Student: The target is a 3-dehydroquinate synthase N-terminal domain-containing protein from Erysipelotrichales, possibly one domain of a longer chain. Target sequence: MSETKKRVYTGRGITRKLKAYIPETDNMMILCETSVCEAVVNRICHQFPQAAVYMAVTSQHMNTFDAMEAIVHFLYHKGFRKHSSMLIVGGQQLKALGGFTASSYYCGIDYMYIPVSEQLTQHDRADICGIDLLGITDVLQAAYAPCAVFQDAEIFELMNAESYDF
The binder is a nanobody of 121 residues, numbered sequentially along the chain. Starting binder sequence: QVQLQESGGGLVQAGGSLRLSCAASGRTIFIYAMGWFRQAPGKEREFVAAINLGRDKTNYADSVKGRFTISRDNAKNTVYLQMNSLKPEDTAVYYCAARALGYDGRFKNYWGQGTQVTVSS

Here is the predicted structure of the unmutated complex.
Amino acid sequence: MSETKKRVYTGRGITRKLKAYIPETDNMMILCETSVCEAVVNRICHQFPQAAVYMAVTSQHMNTFDAMEAIVHFLYHKGFRKHSSMLIVGGQQLKALGGFTASSYYCGIDYMYIPVSEQLTQHDRADICGIDLLGITDVLQAAYAPCAVFQDAEIFELMNAESYDF
Amino acid sequence: QVQLQESGGGLVQAGGSLRLSCAASGRTIFIYAMGWFRQAPGKEREFVAAINLGRDKTNYADSVKGRFTISRDNAKNTVYLQMNSLKPEDTAVYYCAARALGYDGRFKNYWGQGTQVTVSS
Repeated sequence: MSETKKRVYTGRGITRKLKAYIPETDNMMILCETSVCEAVVNRICHQFPQAAVYMAVTSQHMNTFDAMEAIVHFLYHKGFRKHSSMLIVGGQQLKALGGFTASSYYCGIDYMYIPVSEQLTQHDRADICGIDLLGITDVLQAAYAPCAVFQDAEIFELMNAESYDF
Repeated sequence: QVQLQESGGGLVQAGGSLRLSCAASGRTIFIYAMGWFRQAPGKEREFVAAINLGRDKTNYADSVKGRFTISRDNAKNTVYLQMNSLKPEDTAVYYCAARALGYDGRFKNYWGQGTQVTVSS
């Protein structure tokens, strides 16, 4: 249940071959946020055509109890149970939301993280996943580390590329 | 499958204003972008304006910047094009477009049927 160690993979292009690092994909959801660009979504989702994709709406306060309930509803209705995993693609607030949800769903499911900017790769703090409730920031917290983190500068470069056209 | 319904076109005098609307419906994971293109008789379809719904960023053709404003309804998959200071050269059929991520994991472009805008001198 509890994992005291996580694996941090750093390298250009590692996210093009995620199946080399993720052995069990049959019960995996992909949790992404709407601010993540098409190129990043394509790179990740094409590798896991069987994974269910959930797009959380990016906002300043997206790590809310209501957002957690929506993810739990998605997990349950898609048939995800205690042997499930979550691949999180986005920013720190999405990681907090998905990580807290993972920590509490059926006594904890594994999650993995793909940061979408270089700033998100700093690791001086423990993996604290916070949820806002009653208008109070991070009032609920779980110390729950991802089992893997994939730090790929190609992802940061894709996010910085401008692509507004159809 | 995404369906786009345009409204708001019509006849207006030069210097006037019109507001176009486009409502998106159907089954999709997320609509990443919506926008407007236009086509005048005998000319190629050209880009007018777009909004990236995921990052809330807008882009405009040079010929319309400062006069046209694209906006969205946060509660609905609806975008608007406010067209001010209209000129006869803005006369065209205006098409709504959307780029959406489908449940098959693929991004696709969708088009509306078009709405006529006629600017008289």
Where on the target does it sit?

Tutor: On a mostly greasy patch with a few charges. One side is the target's loop Thr34 to Cys37, running into a helix with Glu38, Val41, Asn42 and His46; strand residues Val53 and Met55 lie nearby. The other side is the target's tail, from Met159 to Phe166, where Glu162, Tyr164 and Phe166 matter most. In the starting model, the binder's Ile29 and Phe30 pack on the target's Met55, its Arg99 forms a salt bridge with Glu38, its Phe107 covers Glu38, Val41 and Asn42, and several residues, including Ala33 and Ala50, touch Phe166. Keep in mind that every structure and binding effect we discuss is computed, not measured in a laboratory.

Student: Thinking about Ala33Leu/Met34Arg in CDR1. Worth it?

Tutor: Probably, yes: a large gain in binding is predicted, so both substitutions enter the current lead. Ala33 packed only on the target's Phe166, whereas Leu33 packs on Tyr164 and Phe166. Residue 34 grazes Phe166 before and after. Nearby, the binder's Ala50 gains contact with Tyr164, and Arg55 gains a hydrogen bond to the backbone of Ser35. A larger greasy side chain facing two aromatic rings may well help, but this step cannot divide the credit between the two substitutions.

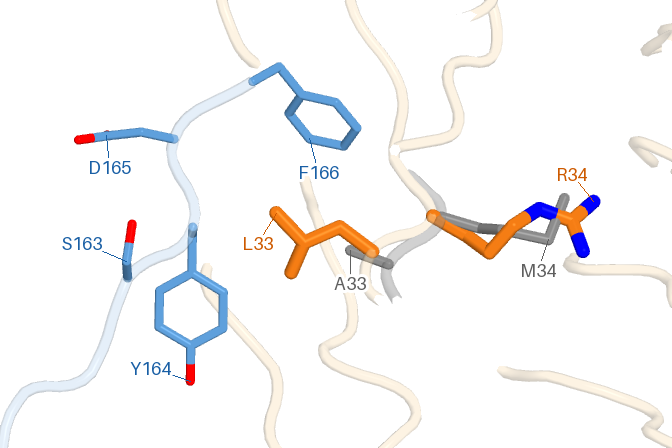
Ala33Leu/Met34Arg, with the target's Ser163, Tyr164, Asp165 and Phe166; the old side chains are gray, the new ones orange and the target's residues blue. Dashes in these pictures mark polar contacts in a single prediction; the description keeps to bonds found in a majority of the models.

Student: Does Phe30Trp/Arg99Leu, one substitution in CDR1 and one in CDR3, sacrifice binding strength?

Tutor: Yes, a great deal of strength is predicted to be sacrificed, so the lead keeps Phe30 and Arg99. Trp30 still packs on the target's Thr34 and Met55, as Phe30 did. Leu99 still packs on Glu38 and Phe166, but the salt bridge from Arg99 to Glu38 is gone. Losing that charge pairing is a plausible cause, though the two substitutions were never separated.

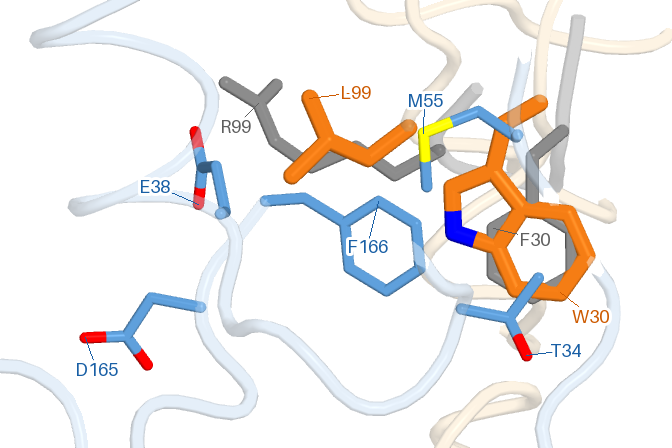
Phe30Trp/Arg99Leu, with the target's Thr34, Glu38, Met55, Asp165 and Phe166.

Student: What does Asn109Ser, in CDR3, do to the strength of the complex?

Tutor: It is predicted to strengthen it, and Ser109 joins the current lead. The contacts don't make the reason obvious. Asn109 packed on the target's Phe166, and Ser109 only grazes it. Meanwhile the binder's Ala50 gains packing on Phe166, while Arg99 keeps its salt bridge to Glu38 but loses some packing there. Perhaps a polar Asn gained little from an aromatic ring, and a smaller residue suits the spot better.

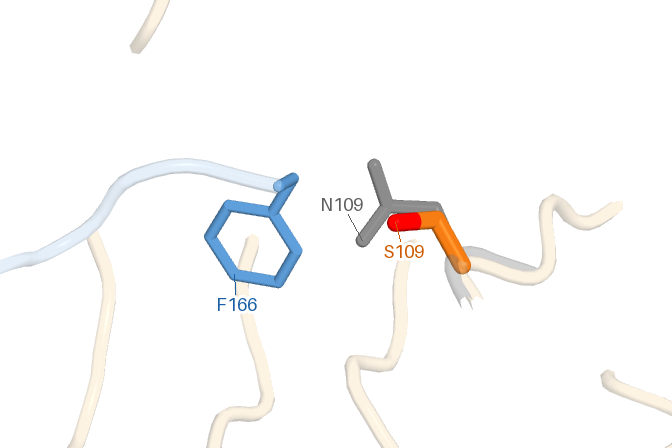
Asn109Ser, with the target's Phe166.

Student: We would like to know, if possible, whether the Lys57Thr variant, changed in CDR2, should be considered a downgrade from the current lead.

Tutor: No, it is predicted to be essentially a lateral move, and the lead keeps Lys57. Lys57 forms a salt bridge with the target's Glu162; Thr57 gives that up and hydrogen-bonds to Tyr164 instead. The binder's Trp111 also picks up packing on Phe166. One polar contact seems to stand in for another.

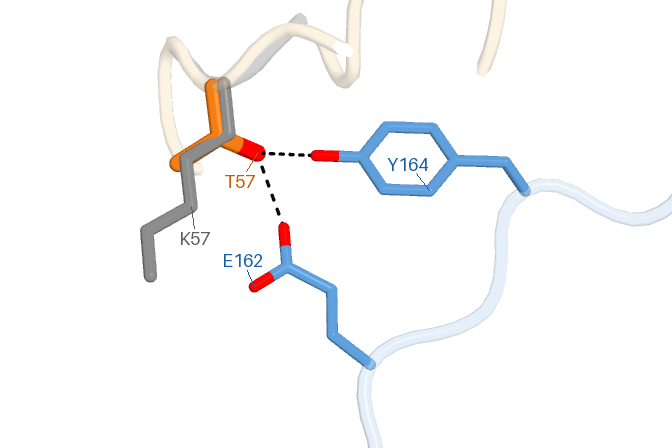
Lys57Thr, with the target's Glu162 and Tyr164.

Student: Does Leu33Ala leave binding intact? It would put the original CDR1 residue back while keeping Arg34.

Tutor: No, it is predicted to impair binding severely, so Leu33 stays. Ala33 still touches the target's Tyr164 and Phe166, but with a much smaller greasy surface, which is the likely problem. Around it, the binder's Asn59 loses its packing on Tyr164 while Asn52 gains some. This substitution isolates position 33: with Arg34 in place, the model depends heavily on Leu33.

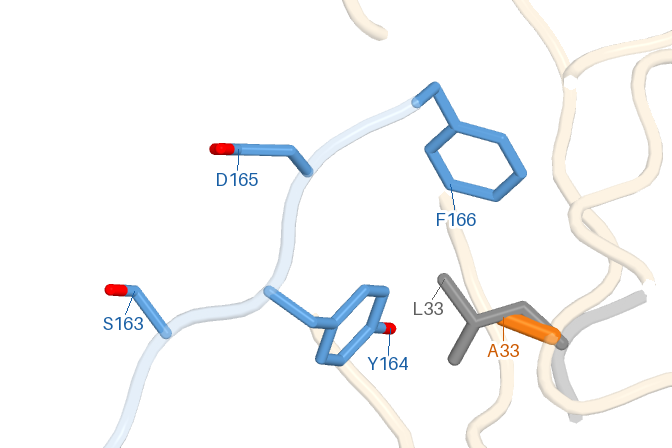
Leu33Ala, with the target's Ser163, Tyr164, Asp165 and Phe166.

Student: If it isn't too much trouble, could you let me know whether Tyr32Gln, in CDR1, is likely to hurt the interaction with the target?

Tutor: No, it should actually help, according to the prediction, and Gln32 enters the current lead. Tyr32 made only marginal contact with the target's Val36, Cys37 and Glu38. The Gln32 side chain hydrogen-bonds to the backbone of Val36 and Glu38. The binder's Arg106 also gains packing on His46, while Phe107 loses its contact with Asn42. A polar side chain that can pair with exposed backbone is a reasonable explanation.

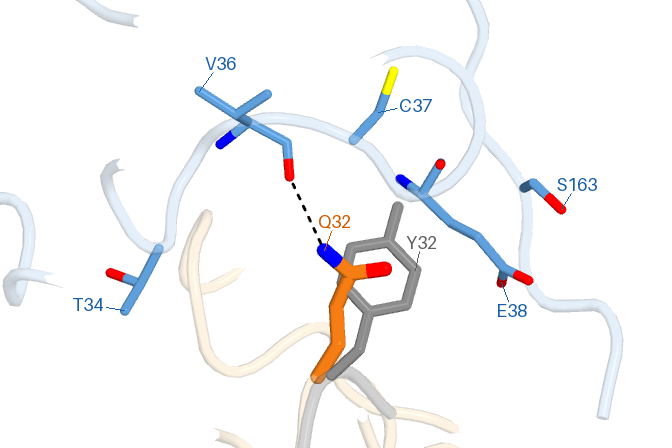
Tyr32Gln, with the target's Thr34, Val36, Cys37, Glu38 and Ser163.

Student: Thinking about Asn59Leu, in CDR2. Worth it?

Tutor: Not for binding; no real change is expected, and the lead keeps Asn59. Asn59 packs on the target's Tyr164, and Leu59 does the same. The ring apparently accepts either a polar or a greasy neighbor here.

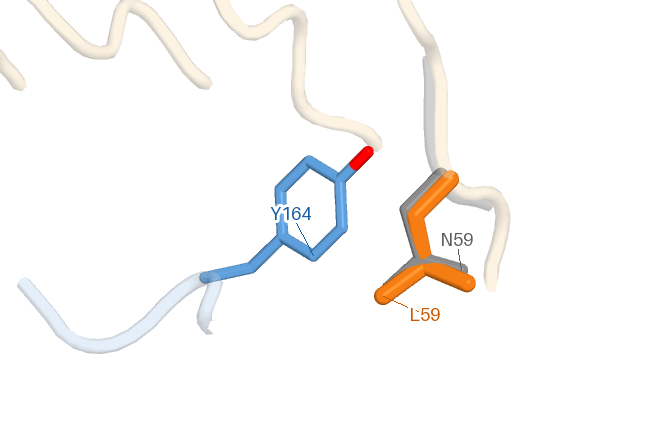
Asn59Leu, with the target's Tyr164.

Student: Does Gly54Leu sacrifice binding strength? It gives a CDR2 glycine a bulky side chain.

Tutor: Yes, a large loss of strength is predicted, and Gly54 stays. Gly54 only brushes the target's Thr34, Ser35 and Thr58. Leu54 packs on Ser35 and Cys37, yet its neighbors pay: the binder's Ile29 loses Val53, Phe30 loses Met55, and Arg55 loses its hydrogen bond to the backbone of Ser35. The added bulk probably disturbs contacts worth more than the new ones.

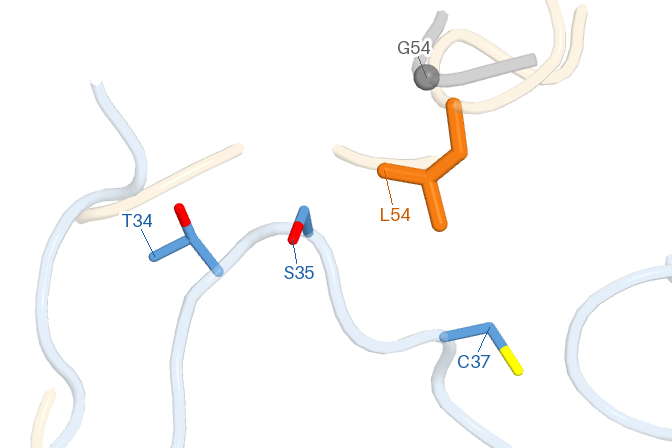
Gly54Leu, with the old binder laid onto the new pose and the target's Thr34, Ser35 and Cys37.

Student: What does Phe107Val, in CDR3, do to the strength of the complex?

Tutor: It is predicted to weaken it badly, so Phe107 is retained. Phe107 packs on the target's Glu38 and Val41; Val107 packs on Glu38 and Asn42 instead. Elsewhere, Gln32 loses its bond to the backbone of Glu38, and the binder's Leu101 loses Met55. Val is smaller and has no ring, so it likely covers this helix less well.

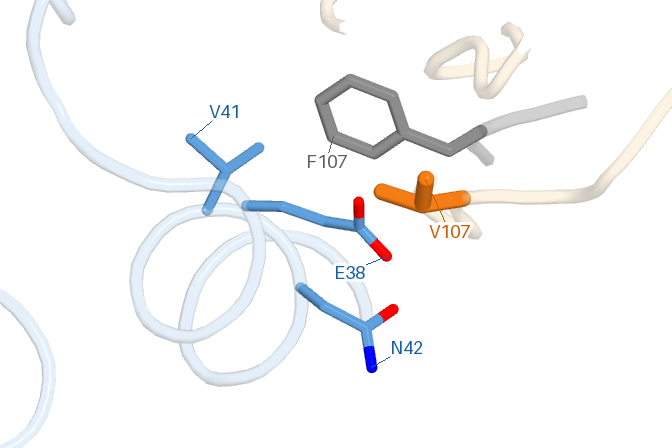
Phe107Val, with the target's Glu38, Val41 and Asn42.

Student: We would like to know, if possible, whether the Leu101Ile variant, also in CDR3, should be considered a downgrade from the current lead.

Tutor: Yes, a downgrade by prediction, so Leu101 stays. Leu101 packs on the target's Val41 and Met55, while Ile101 keeps only Met55. The binder's Ile29 also loses Val53, and Gln32 loses the Glu38 backbone. The two side chains are equally greasy, so the difference probably lies in shape.

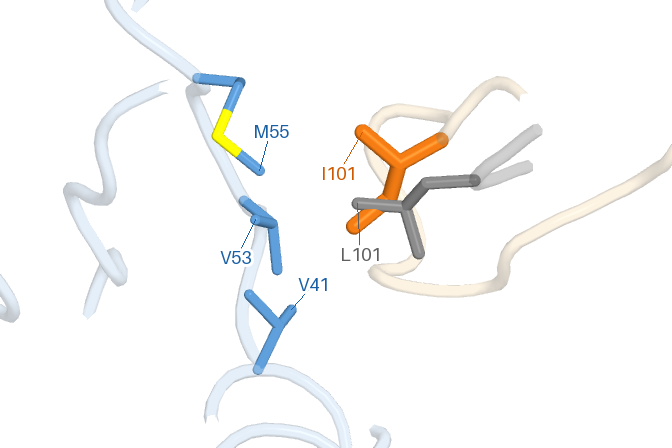
Leu101Ile, with the target's Val41, Val53 and Met55.

Student: Does Arg55Tyr, in CDR2, leave binding intact?

Tutor: No, it is predicted to impair binding severely, and the lead keeps Arg55. Arg55 packs on the target's Ser35, hydrogen-bonds to the backbone of Ser35 and Met159, and forms a salt bridge with Glu162. Tyr55 retains only the packing on Ser35. Tyr has no positive charge to offer Glu162, which probably accounts for part of the loss.

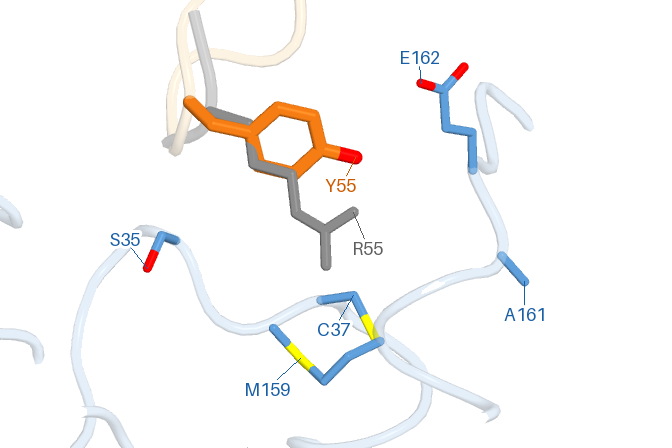
Arg55Tyr, with the target's Ser35, Cys37, Met159, Ala161 and Glu162.

Student: If it isn't too much trouble, could you let me know whether Phe107Trp is likely to hurt the interaction with the target? It keeps an aromatic side chain, but a larger one.

Tutor: Yes, it likely hurts it, though the predicted loss is smaller than with Val107. Phe107 remains in the lead. Trp107 still packs on the target's Glu38 and Val41 and even adds a hydrogen bond to Asn42. However, the binder's Arg55 and Lys57 both lose their salt bridges with Glu162, and Ile29 loses Val53. With Val and Trp both predicted to be worse, Phe's size seems to suit this spot.

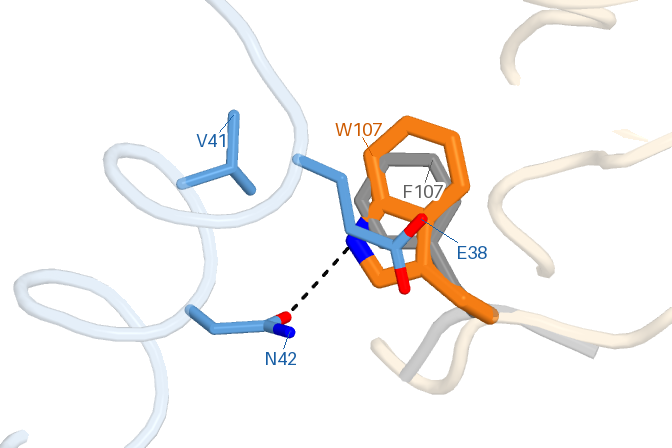
Phe107Trp, with the target's Glu38, Val41 and Asn42.

Student: Thinking about Leu33Ile. Worth it?

Tutor: Probably not; binding is predicted to fall, and Leu33 stays. Ile33 still packs on the target's Tyr164 and Phe166, but the binder's Ala50 loses Phe166 and Arg106 loses its packing on His46. Since Ile is as greasy as Leu, side-chain shape probably matters here as well as size.

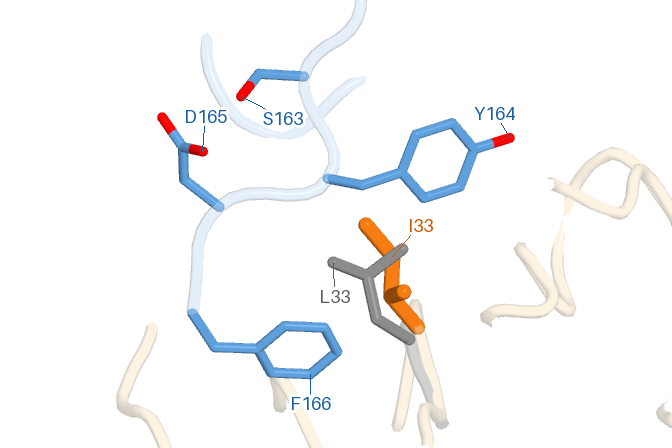
Leu33Ile, with the target's Ser163, Tyr164, Asp165 and Phe166.

Student: Does Asn52Tyr, in CDR2, sacrifice binding strength?

Tutor: Yes, some strength is predicted to be sacrificed, so Asn52 is kept. Asn52 barely meets the target's Tyr164, and Tyr52 packs on it properly. Yet the binder's Ile29 loses Val53, and Gln32 loses its bond to the backbone of Glu38. The larger ring's local gain apparently doesn't cover those losses.

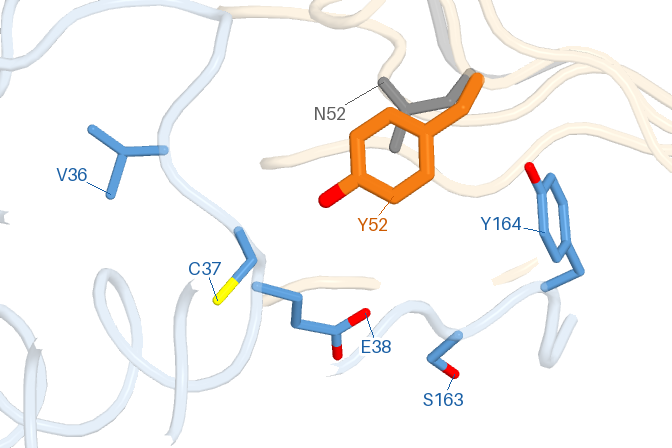
Asn52Tyr, with the target's Val36, Cys37, Glu38, Ser163 and Tyr164.

Student: What does Gly35His, at the end of CDR1, do to the strength of the complex?

Tutor: It is predicted to weaken it greatly, so Gly35 stays. Gly35 only skims the target's Phe166. His35 packs on that ring and hydrogen-bonds to the backbone of Tyr164, but the binder's Leu33 and Ala50 both lose Phe166, and Lys57 loses its salt bridge with Glu162. A bulky side chain probably crowds out better-placed neighbors.

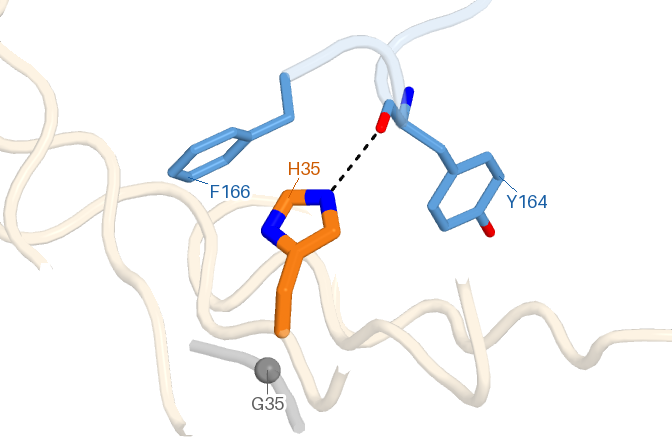
Gly35His, with the target's Tyr164 and Phe166.

Student: So which design comes out best overall?

Tutor: The one carrying Tyr32Gln, Ala33Leu, Met34Arg and Asn109Ser, predicted to bind far better than the starting design. Final binder sequence: QVQLQESGGGLVQAGGSLRLSCAASGRTIFIQLRGWFRQAPGKEREFVAAINLGRDKTNYADSVKGRFTISRDNAKNTVYLQMNSLKPEDTAVYYCAARALGYDGRFKSYWGQGTQVTVSS

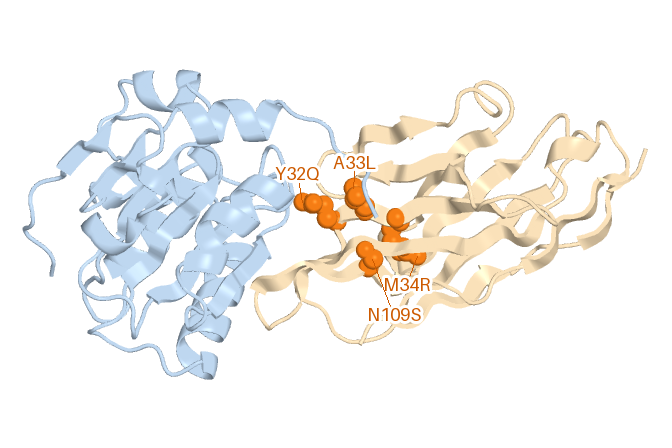
The whole final complex, with the target pale blue, the binder pale orange and the side chains that differ from the start shown as orange spheres.

Student: What does this target want from a binder, then?

Tutor: The predictions favor a greasy core flanked by well-placed polar groups. At position 33, facing the target's Tyr164 and Phe166, they favor Leu over both Ala and Ile. At 107, against Glu38 and Val41 on the helix, they favor Phe over the smaller Val and the larger Trp. At 101, near Val41 and Met55, Leu is preferred to Ile.

For polar contacts, position 55 calls for Arg, which reaches Glu162 and the backbone of Ser35 and Met159. Position 32 favors Gln, which pairs with the backbone of Val36 and Glu38. Arg99 probably matters for its salt bridge with Glu38, but it was replaced only together with Phe30, so that remains uncertain. Arg34's own share is likewise unknown. Ser is favored over Asn at 109, for reasons the contacts leave unclear, while 57 and 59 tolerate the changes tried.

What to avoid is bulk at 35, 52 and 54. Each larger side chain there gained contacts of its own, yet the complex was predicted to weaken as neighboring contacts disappeared. A new contact is worth having only if the established ones survive it.